Substitutions in a minibinder against a DUF3011 protein

The target was a DUF3011 domain-containing protein from Xanthomonadales, possibly a single domain of it.

Target sequence: MRCGVPEYWRGVRLVQQTSHAACVEGRSWGFDRAGIWVDKGCGGVFAAAGGWQPGPDWNRDFVVSCGSPQYRYYFCQVDVGARGRVLLQRQNSDSACVEGRTWGWNRAGIWVDKGCGAQFLVTRRW

Starting minibinder: RPMSFEEFLRRLAKYSSARELARRFEEAERRGELAFEAEVPPASPSSGARVVRVRFRGELFLIIFA

In silico complex, binder last:
Amino acid sequence: MRCGVPEYWRGVRLVQQTSHAACVEGRSWGFDRAGIWVDKGCGGVFAAAGGWQPGPDWNRDFVVSCGSPQYRYYFCQVDVGARGRVLLQRQNSDSACVEGRTWGWNRAGIWVDKGCGAQFLVTRRW
Amino acid sequence: RPMSFEEFLRRLAKYSSARELARRFEEAERRGELAFEAEVPPASPSSGARVVRVRFRGELFLIIFA
């Protein structure tokens, strides 16, 4: 199982194991460019190495392409922030993109389904 | 004195399933003990694992329930 991390995290620390199974770095969990991976029932609480927090330049607008090839549900991870929002900027797919029906978002990213593919404007605000 | 994050985690560490832990985080948010930001779908939708993003006293944490 893999999970993306915020882009400003340059390393990851295991703060606390919460699983019964042991969390051993390099054996049952680790960190690489694809994010945190866990295996063999490892679960726990993870944070940025060095206690990172967003700086004043973290708030910005940017575009994310997110698509549902093969008409299947897909989730595009993006850190929208506590006060951010996502707007459909341009539909690229033949299939309709209808908020609430074939796409939506939360603070952790954008979901698309049923062949929706589009460019989304993210107004990231923490 | 406010509950430390270690004390908070200690209370939650006894739960054995991702679903139960997630419910406990939602309850803690209702009580104002932490700020739940999002559930993050894992890259593999076939796993029963859940990932949540929370803020505790300004610091961001990712919690992976195996």

Every structure and binding outcome described here was predicted by computation, not measured.

Trial 1. The binder's proline 42 was changed to leucine, arginine 53 to tyrosine and leucine 62 to isoleucine. Predicted affinity was higher, and this became the current lead. On the second strand, Tyr53 gave up arginine's salt bridge to target Asp79 and hydrogen-bonded to the backbone of target Gly4 instead of Arg107. Loop residue Leu42 still touched target Met1, while Ile62, on the third strand, kept its packing on target Val5 and Trp9 and its backbone pairing with Phe46. No substitution could be credited individually.

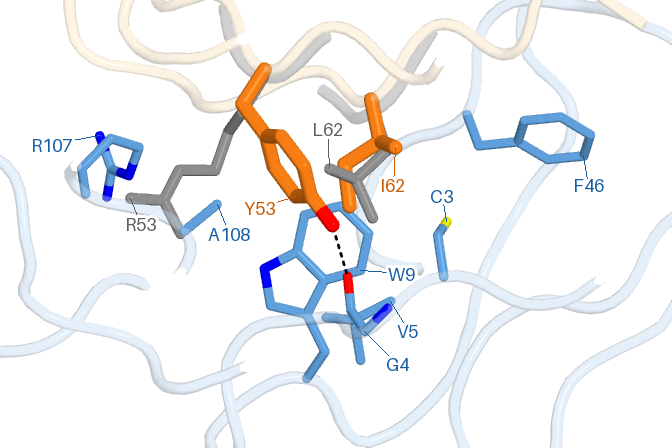
Leucine 62 to isoleucine and arginine 53 to tyrosine, with old side chains gray, new ones orange and target residues, including Gly4, Val5, Trp9 and Phe46, blue. In every panel, a dashed line is a polar contact in that particular model; the description keeps to bonds found in a majority of the models.

Trial 2. Leucine 42 to tryptophan, isoleucine 64 to alanine and alanine 66 to glycine were together predicted to bind much worse. Ala64 kept the third strand's backbone bond to target Gly44 but lost the packing on Cys3, Ile36, Val38 and Phe46, probably because a methyl group could not fill that nonpolar patch. Trp42 moved from target Met1 to Trp111, and Gly66 traded packing on target Gly41 for a backbone bond to Cys42.

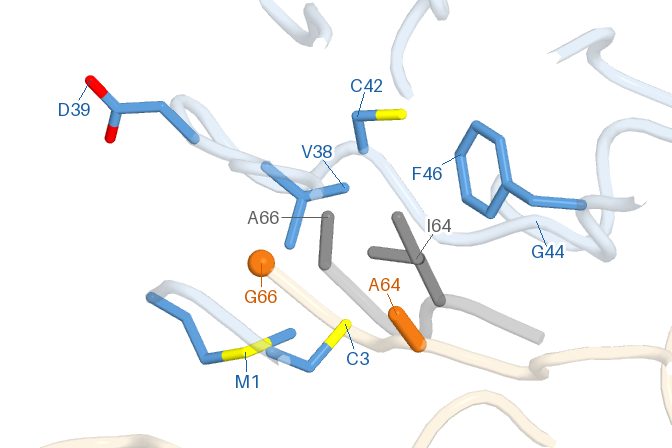
Isoleucine 64 to alanine and alanine 66 to glycine, with target Val38, Cys42, Gly44 and Phe46.

Trial 3. Changing leucine 42 to alanine, proline 45 to methionine and glutamate 59 to aspartate lowered predicted affinity. Ala42 lost target Met1, and Asp59, on the third strand, lost the salt bridge to target Arg13. Aspartate carried the same charge but may have been too short to reach. Loop position 45 made no lasting contact either way.

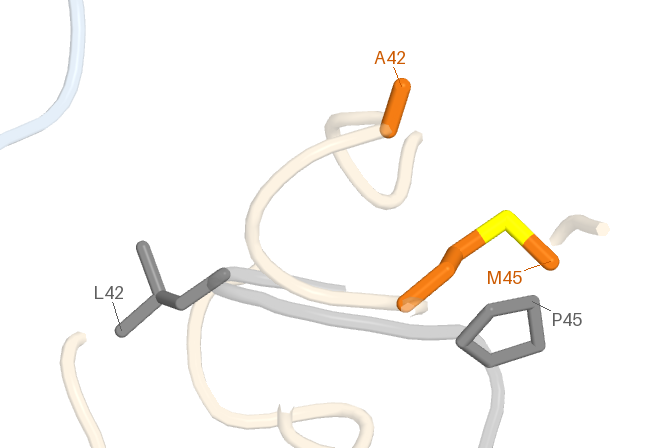
Leucine 42 to alanine and proline 45 to methionine, with the old binder overlaid on the new pose.

Trial 4. Proline 45 to tryptophan, alone, was expected to hurt binding. The new ring only grazed target Arg2 and Gln77, and the binder shifted position. Proline had made no stable contact, so its value may have lain in constraining the loop.

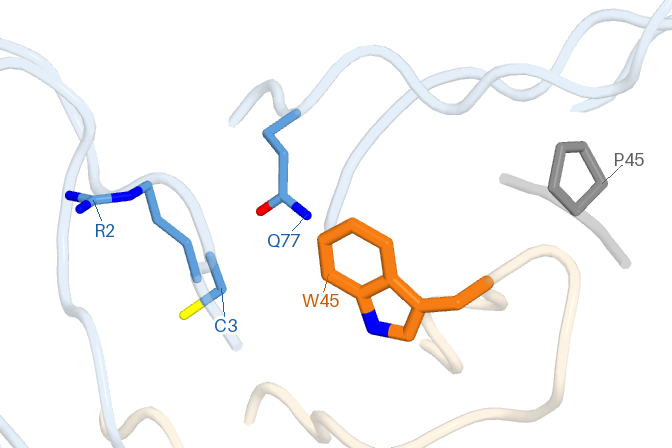
Proline 45 to tryptophan near target Arg2 and Gln77, with the old binder overlaid on the new pose.

Trial 5. With glutamate 37 changed to aspartate and isoleucine 62 to threonine, predicted affinity fell sharply, and the binder could not be placed reliably. Glu37, on the first strand, had merely brushed target Asn106, whereas Ile62 had packed on target Val5 and Trp9. A hydroxyl against those nonpolar side chains was the likelier problem, though it was not tested alone.

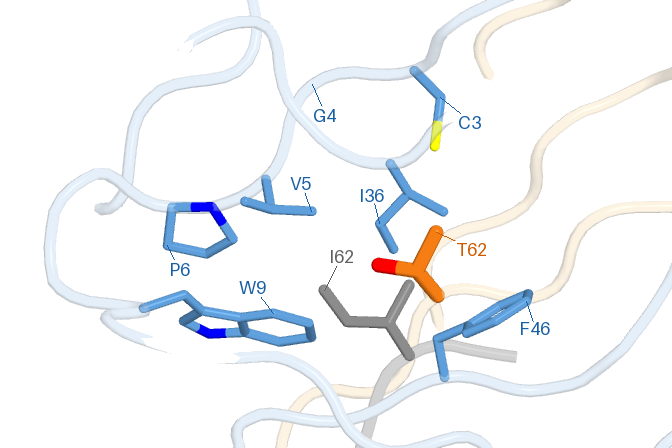
Isoleucine 62 to threonine, with target Val5, Trp9 and Phe46.

Trial 6. Leucine 42 to tryptophan, by itself, was predicted to bind worse. The side chain again left target Met1 for Trp111, apparently a poor exchange. The decline was smaller than in trial 2, suggesting that one or both substitutions at positions 64 and 66 had added to that loss.

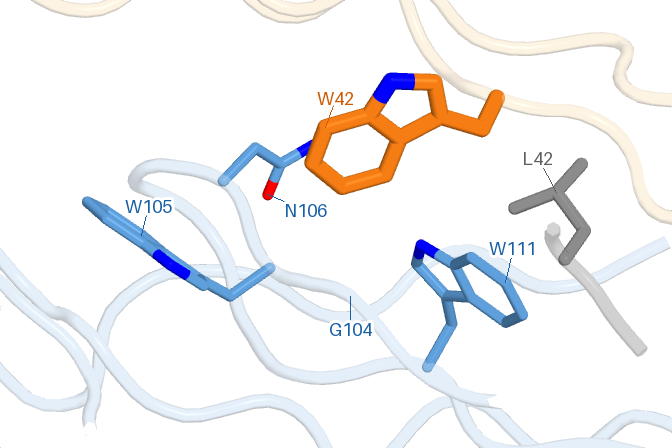
Leucine 42 to tryptophan near target Asn106 and Trp111, with the old binder overlaid on the new pose.

Trial 7. Glutamate 37 to leucine and alanine 38 to proline gave lower predicted affinity. The contacts offered little explanation: position 37 still skimmed target Asn106, position 38 had no regular partner, and the binder's Ile62 even gained target Ile36. Proline, which lacks a backbone amide hydrogen, may have disturbed the first strand.

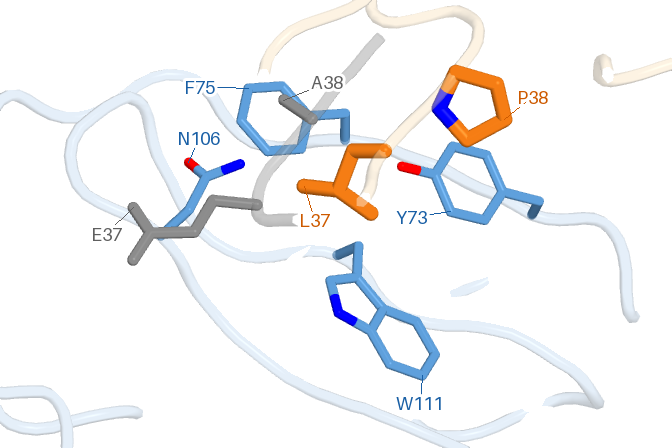
Glutamate 37 to leucine and alanine 38 to proline near target Phe75 and Asn106, with the old binder overlaid on the new pose.

Trial 8. Leucine 9 and leucine 60 were both changed to phenylalanine, which was expected to hurt binding greatly. No dependable model of the complex emerged. Leu9, in the first helix, had rested on target Val45, and Leu60, in the third strand, on target Pro6 and Trp9. Both positions stayed hydrophobic, so shape was a plausible cause, but which ring fitted badly was unclear.

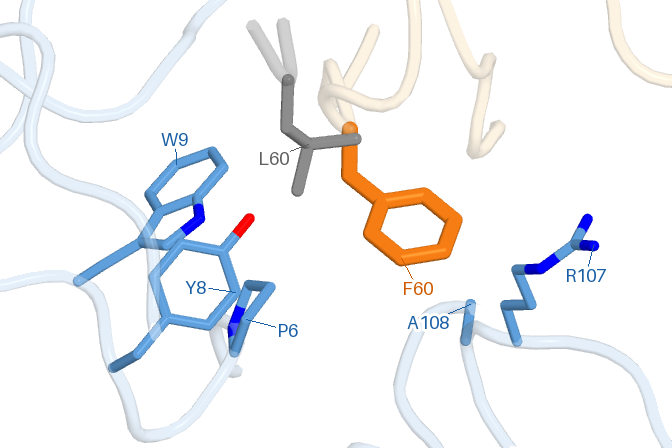
Leucine 60 to phenylalanine, with target Pro6, Tyr8 and Trp9.

Trial 9. Serine 16 to tyrosine, alanine 38 to threonine and leucine 42 to aspartate produced much lower predicted affinity. The binder moved, Asp42 lost target Met1 and only grazed Tyr73, and Thr38 lightly touched target Asn106. Position 16, in the second helix, stayed out of steady contact. New packing of binder Glu6 on target Val15 and binder Arg55 on target Ala82 evidently did not compensate.

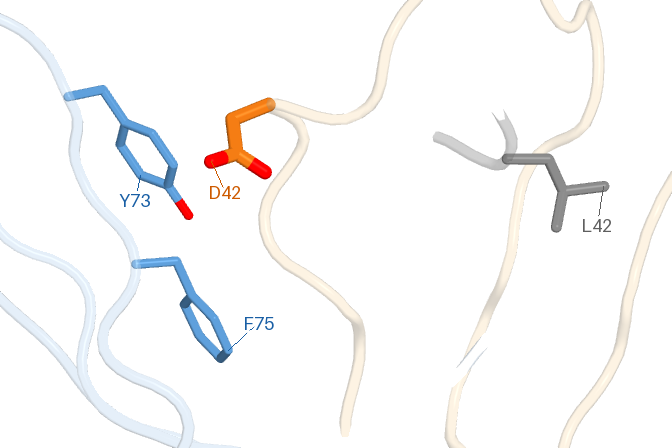
Leucine 42 to aspartate near target Tyr73 and Phe75, with the old binder overlaid on the new pose.

Trial 10. A variant with glutamate 37 changed to leucine, isoleucine 62 to glutamate and alanine 66 to valine was predicted to bind far worse, with no trustworthy placement. Burying a carboxylate where isoleucine had met target Val5 and Trp9 would be costly, an inference consistent with trial 5. Val66 also added bulk where alanine had touched target Gly41.

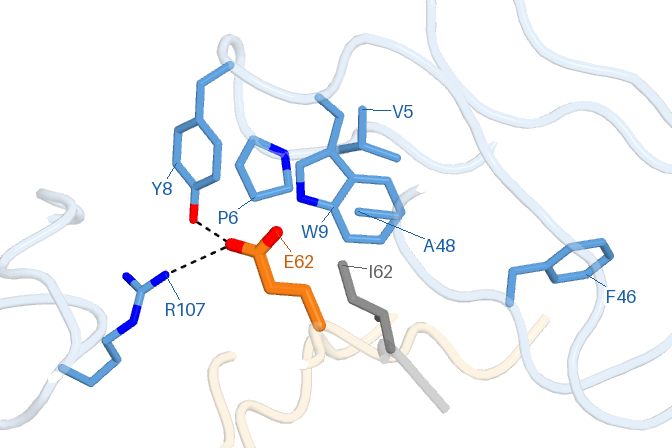
Isoleucine 62 to glutamate, with target Val5, Trp9 and Phe46.

Trial 11. Serine 16 to tyrosine, now alone, lowered predicted affinity greatly and left the binding position uncertain. Since serine had no stable target contact, no lost interaction explained this. The bulky ring may have disturbed the helices or crowded the target, and it could have accounted for much of trial 9's decline.

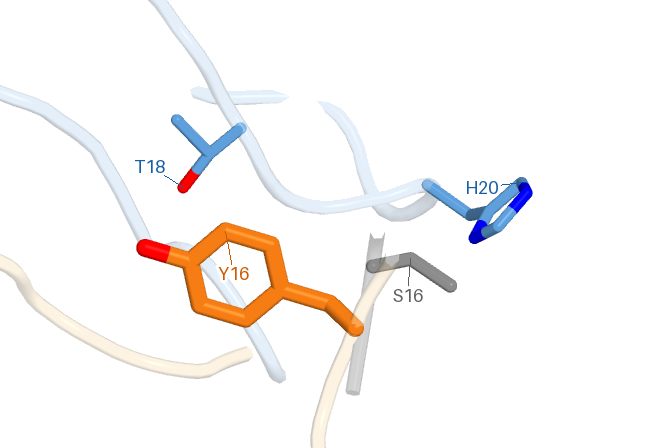
Serine 16 to tyrosine near target Thr18 and His20, with the variant overlaid on the earlier design's pose.

Trial 12. Leucine 42 to isoleucine and tyrosine 53 to histidine were expected to hurt. Ile42 lost target Met1 despite being leucine's isomer. His53 packed on target Phe75, Gln77 and Ala108 but lost the hydrogen bond to Gly4, perhaps lacking tyrosine's reach. A new salt bridge from binder Arg55 to target Asp79 apparently did not offset these losses.

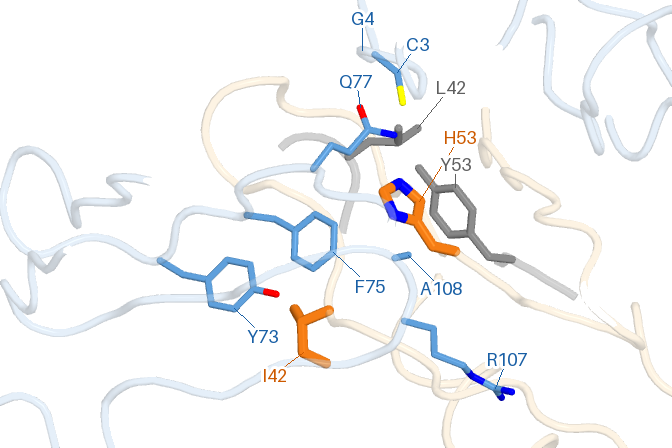
Tyrosine 53 to histidine and leucine 42 to isoleucine, with target Gly4, Phe75, Gln77 and Ala108.

Trial 13. Glutamate 37 to phenylalanine, alanine 49 to valine and leucine 60 to tryptophan left predicted affinity about the same, and the current lead was kept. Val49, in the loop, packed more fully on target Met1. Trp60 kept target Trp9 and exchanged Pro6 for Arg107, while Phe37 found no lasting partner. Bulk at position 60 therefore seemed an insufficient explanation for trial 8.

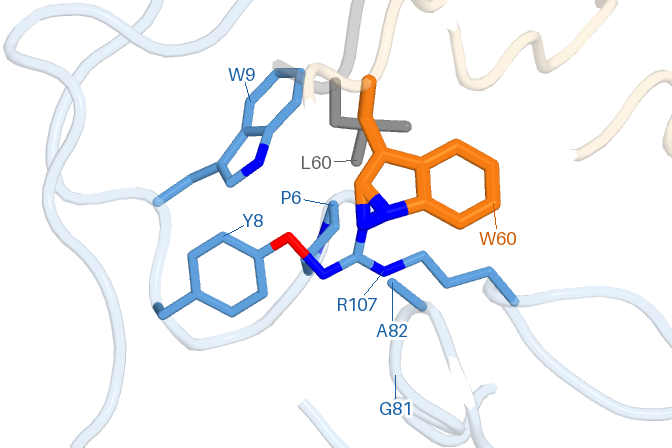
Leucine 60 to tryptophan, with target Pro6, Trp9 and Arg107.

Trial 14. Serine 16 to proline was predicted to bind better and became the current lead. Proline itself made no steady contact, but its neighbors gained some: binder Tyr15 packed on target Ser19 and His20, and the backbone of binder Ser17 hydrogen-bonded to target Gln16. A compact, rigid residue may have set the second helix in a useful position, something tyrosine apparently could not do.

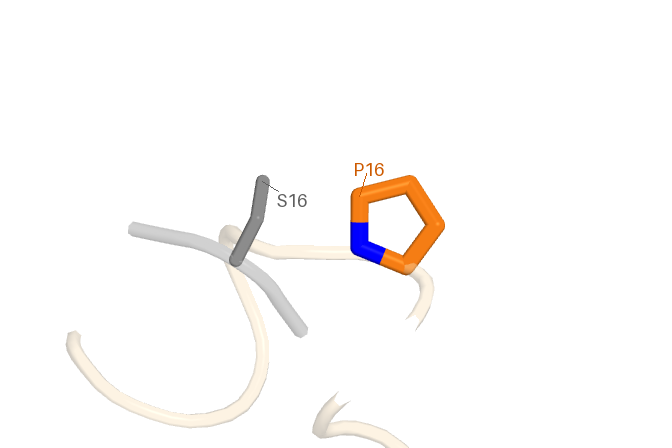
Serine 16 to proline, with the old binder overlaid on the new pose.

Trial 15. Phenylalanine 65 to alanine sharply reduced predicted affinity. This third-strand residue lost its packing on target Thr18, and binder Tyr15 also came away from target Thr18, Ser19 and His20. The ring therefore seemed both to touch the target and to support the neighboring helical region.

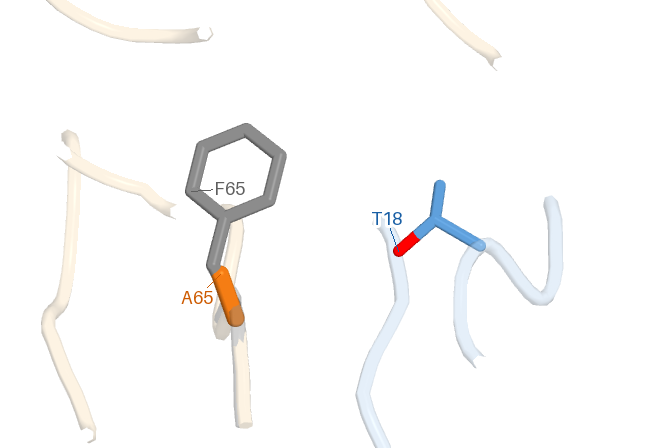
Phenylalanine 65 to alanine, with target Thr18.

Trial 16. Isoleucine 63 to valine made little difference to predicted affinity and was not kept. Both side chains packed on target Val45 from the third strand, and both are branched hydrophobic residues well suited to strands. Isoleucine's extra carbon appeared dispensable.

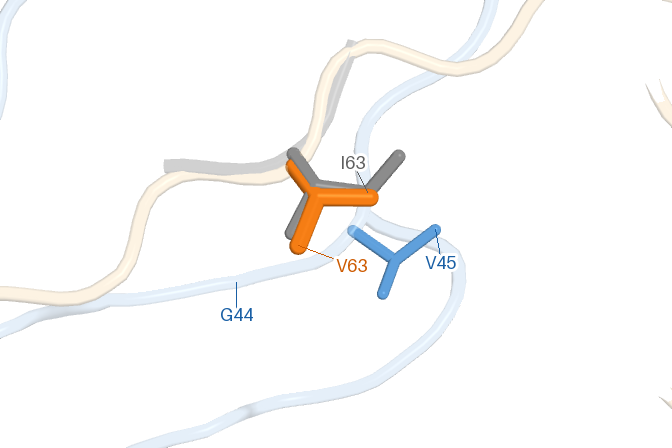
Isoleucine 63 to valine, with target Gly44 and Val45.

Trial 17. Glutamate 37 to aspartate, arginine 55 to lysine and alanine 66 to glycine were predicted to bind worse. In the current lead, Glu37 formed a salt bridge with target Arg107, and Asp37 preserved it. Lys55, on the second strand, escaped arginine's unfavorable closeness to that positive charge and packed on target Ala82 and Trp126. However, Gly66 only brushed target Gly41, and backbone bonds from binder Ser17 to target Gln16 and binder Glu39 to target Asn106 disappeared. These losses may have outweighed the gains.

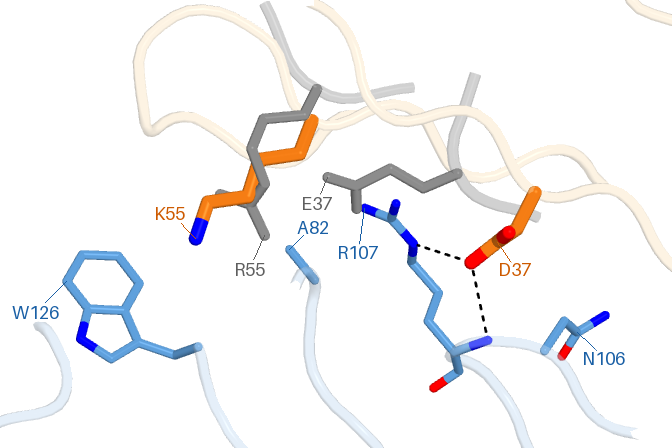
Glutamate 37 to aspartate and arginine 55 to lysine, with target Ala82, Asn106, Arg107 and Trp126.

Trial 18. After changing alanine 49 to tyrosine and phenylalanine 65 to methionine, predicted affinity was essentially unchanged, so the current lead stood. Tyr49 reached target Met1 and Val38 and hydrogen-bonded to the backbone of Cys42. Met65 made only slight contact with target Thr18, and binder Tyr53 switched its hydrogen bond from target Gly4 to Gln77. Gains and losses may have canceled.

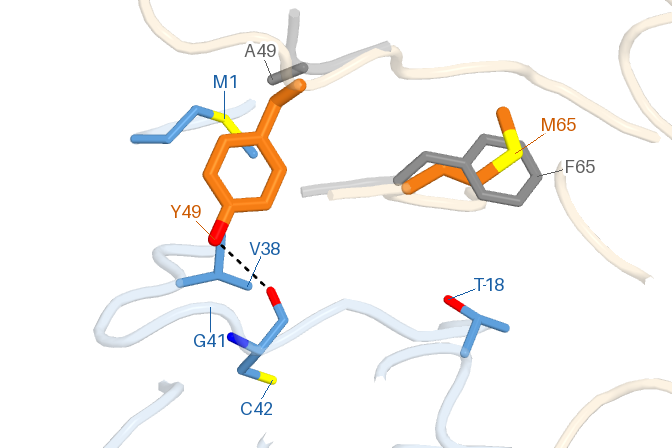
Alanine 49 to tyrosine and phenylalanine 65 to methionine, with target Met1, Thr18, Val38 and Cys42.

Trial 19. Leucine 12 to phenylalanine and serine 47 to threonine raised predicted affinity, and both were kept. Thr47, with its added methyl group, packed on target Met1 from the loop. Phe12, in the first helix, had no consistent target contact, yet the helical contacts rearranged: binder Tyr15 let go, while binder Ser17 hydrogen-bonded to the backbone of target Thr18 and binder Arg24 to target Gln16. Either substitution could have supplied the gain.

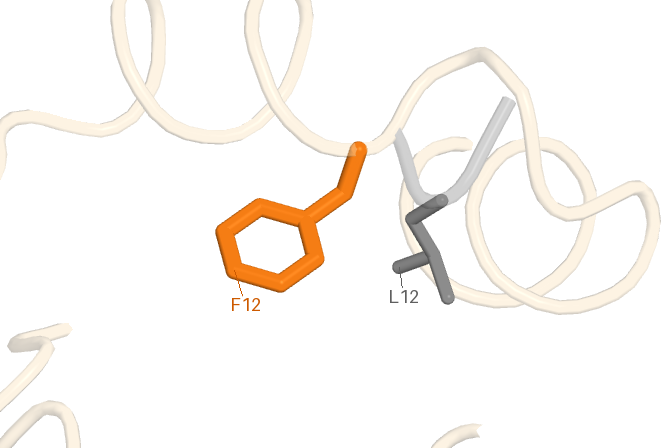
Leucine 12 to phenylalanine, with the old binder overlaid on the new pose.

The best design overall came from trial 19 and carried Phe12, Pro16, Leu42, Thr47, Tyr53 and Ile62. Its interface was modeled with confidence, and it was predicted to bind far better than the starting design.

Final sequence: RPMSFEEFLRRFAKYPSARELARRFEEAERRGELAFEAEVPLASPSTGARVVYVRFRGELFIIIFA

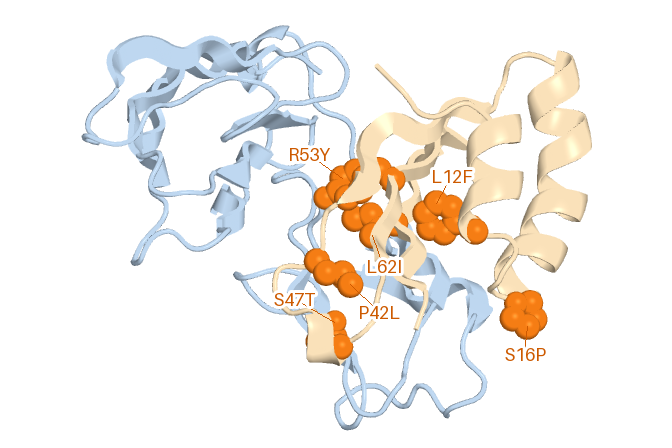
The final complex, with the target pale blue, the binder pale orange and side chains differing from the start shown as orange spheres.

Against this target, the predictions favored a largely hydrophobic third strand, paired through the backbones of binder positions 62 and 64 with target Phe46 and Gly44. Isoleucine suited position 62, against target Val5 and Trp9, and position 64, against target Met1, Val38 and Phe46. Binder Leu60, Phe61 and Ile63 extended this packing, with valine tolerated at 63. Position 65 appeared to need a sizable hydrophobic side chain.

Around that strand, the favored designs had Glu59 reaching target Arg13, Glu37 meeting target Arg107, Tyr53 bonding to the backbone of target Gly4, and nonpolar groups from Thr47 and Val51 against target Met1. Proline at 16 and 45 seemed to help through binder shape. Leucine at 42 was preferred to tryptophan, although it had no steady target contact in the final model.

The predictions argued most directly against tyrosine at 16, tryptophan at 42 or 45, and alanine at 65, each tested alone. Combined substitutions also cautioned against polar or charged residues at 62, shorter side chains at 59 or 64, proline at 38 and glycine at 66.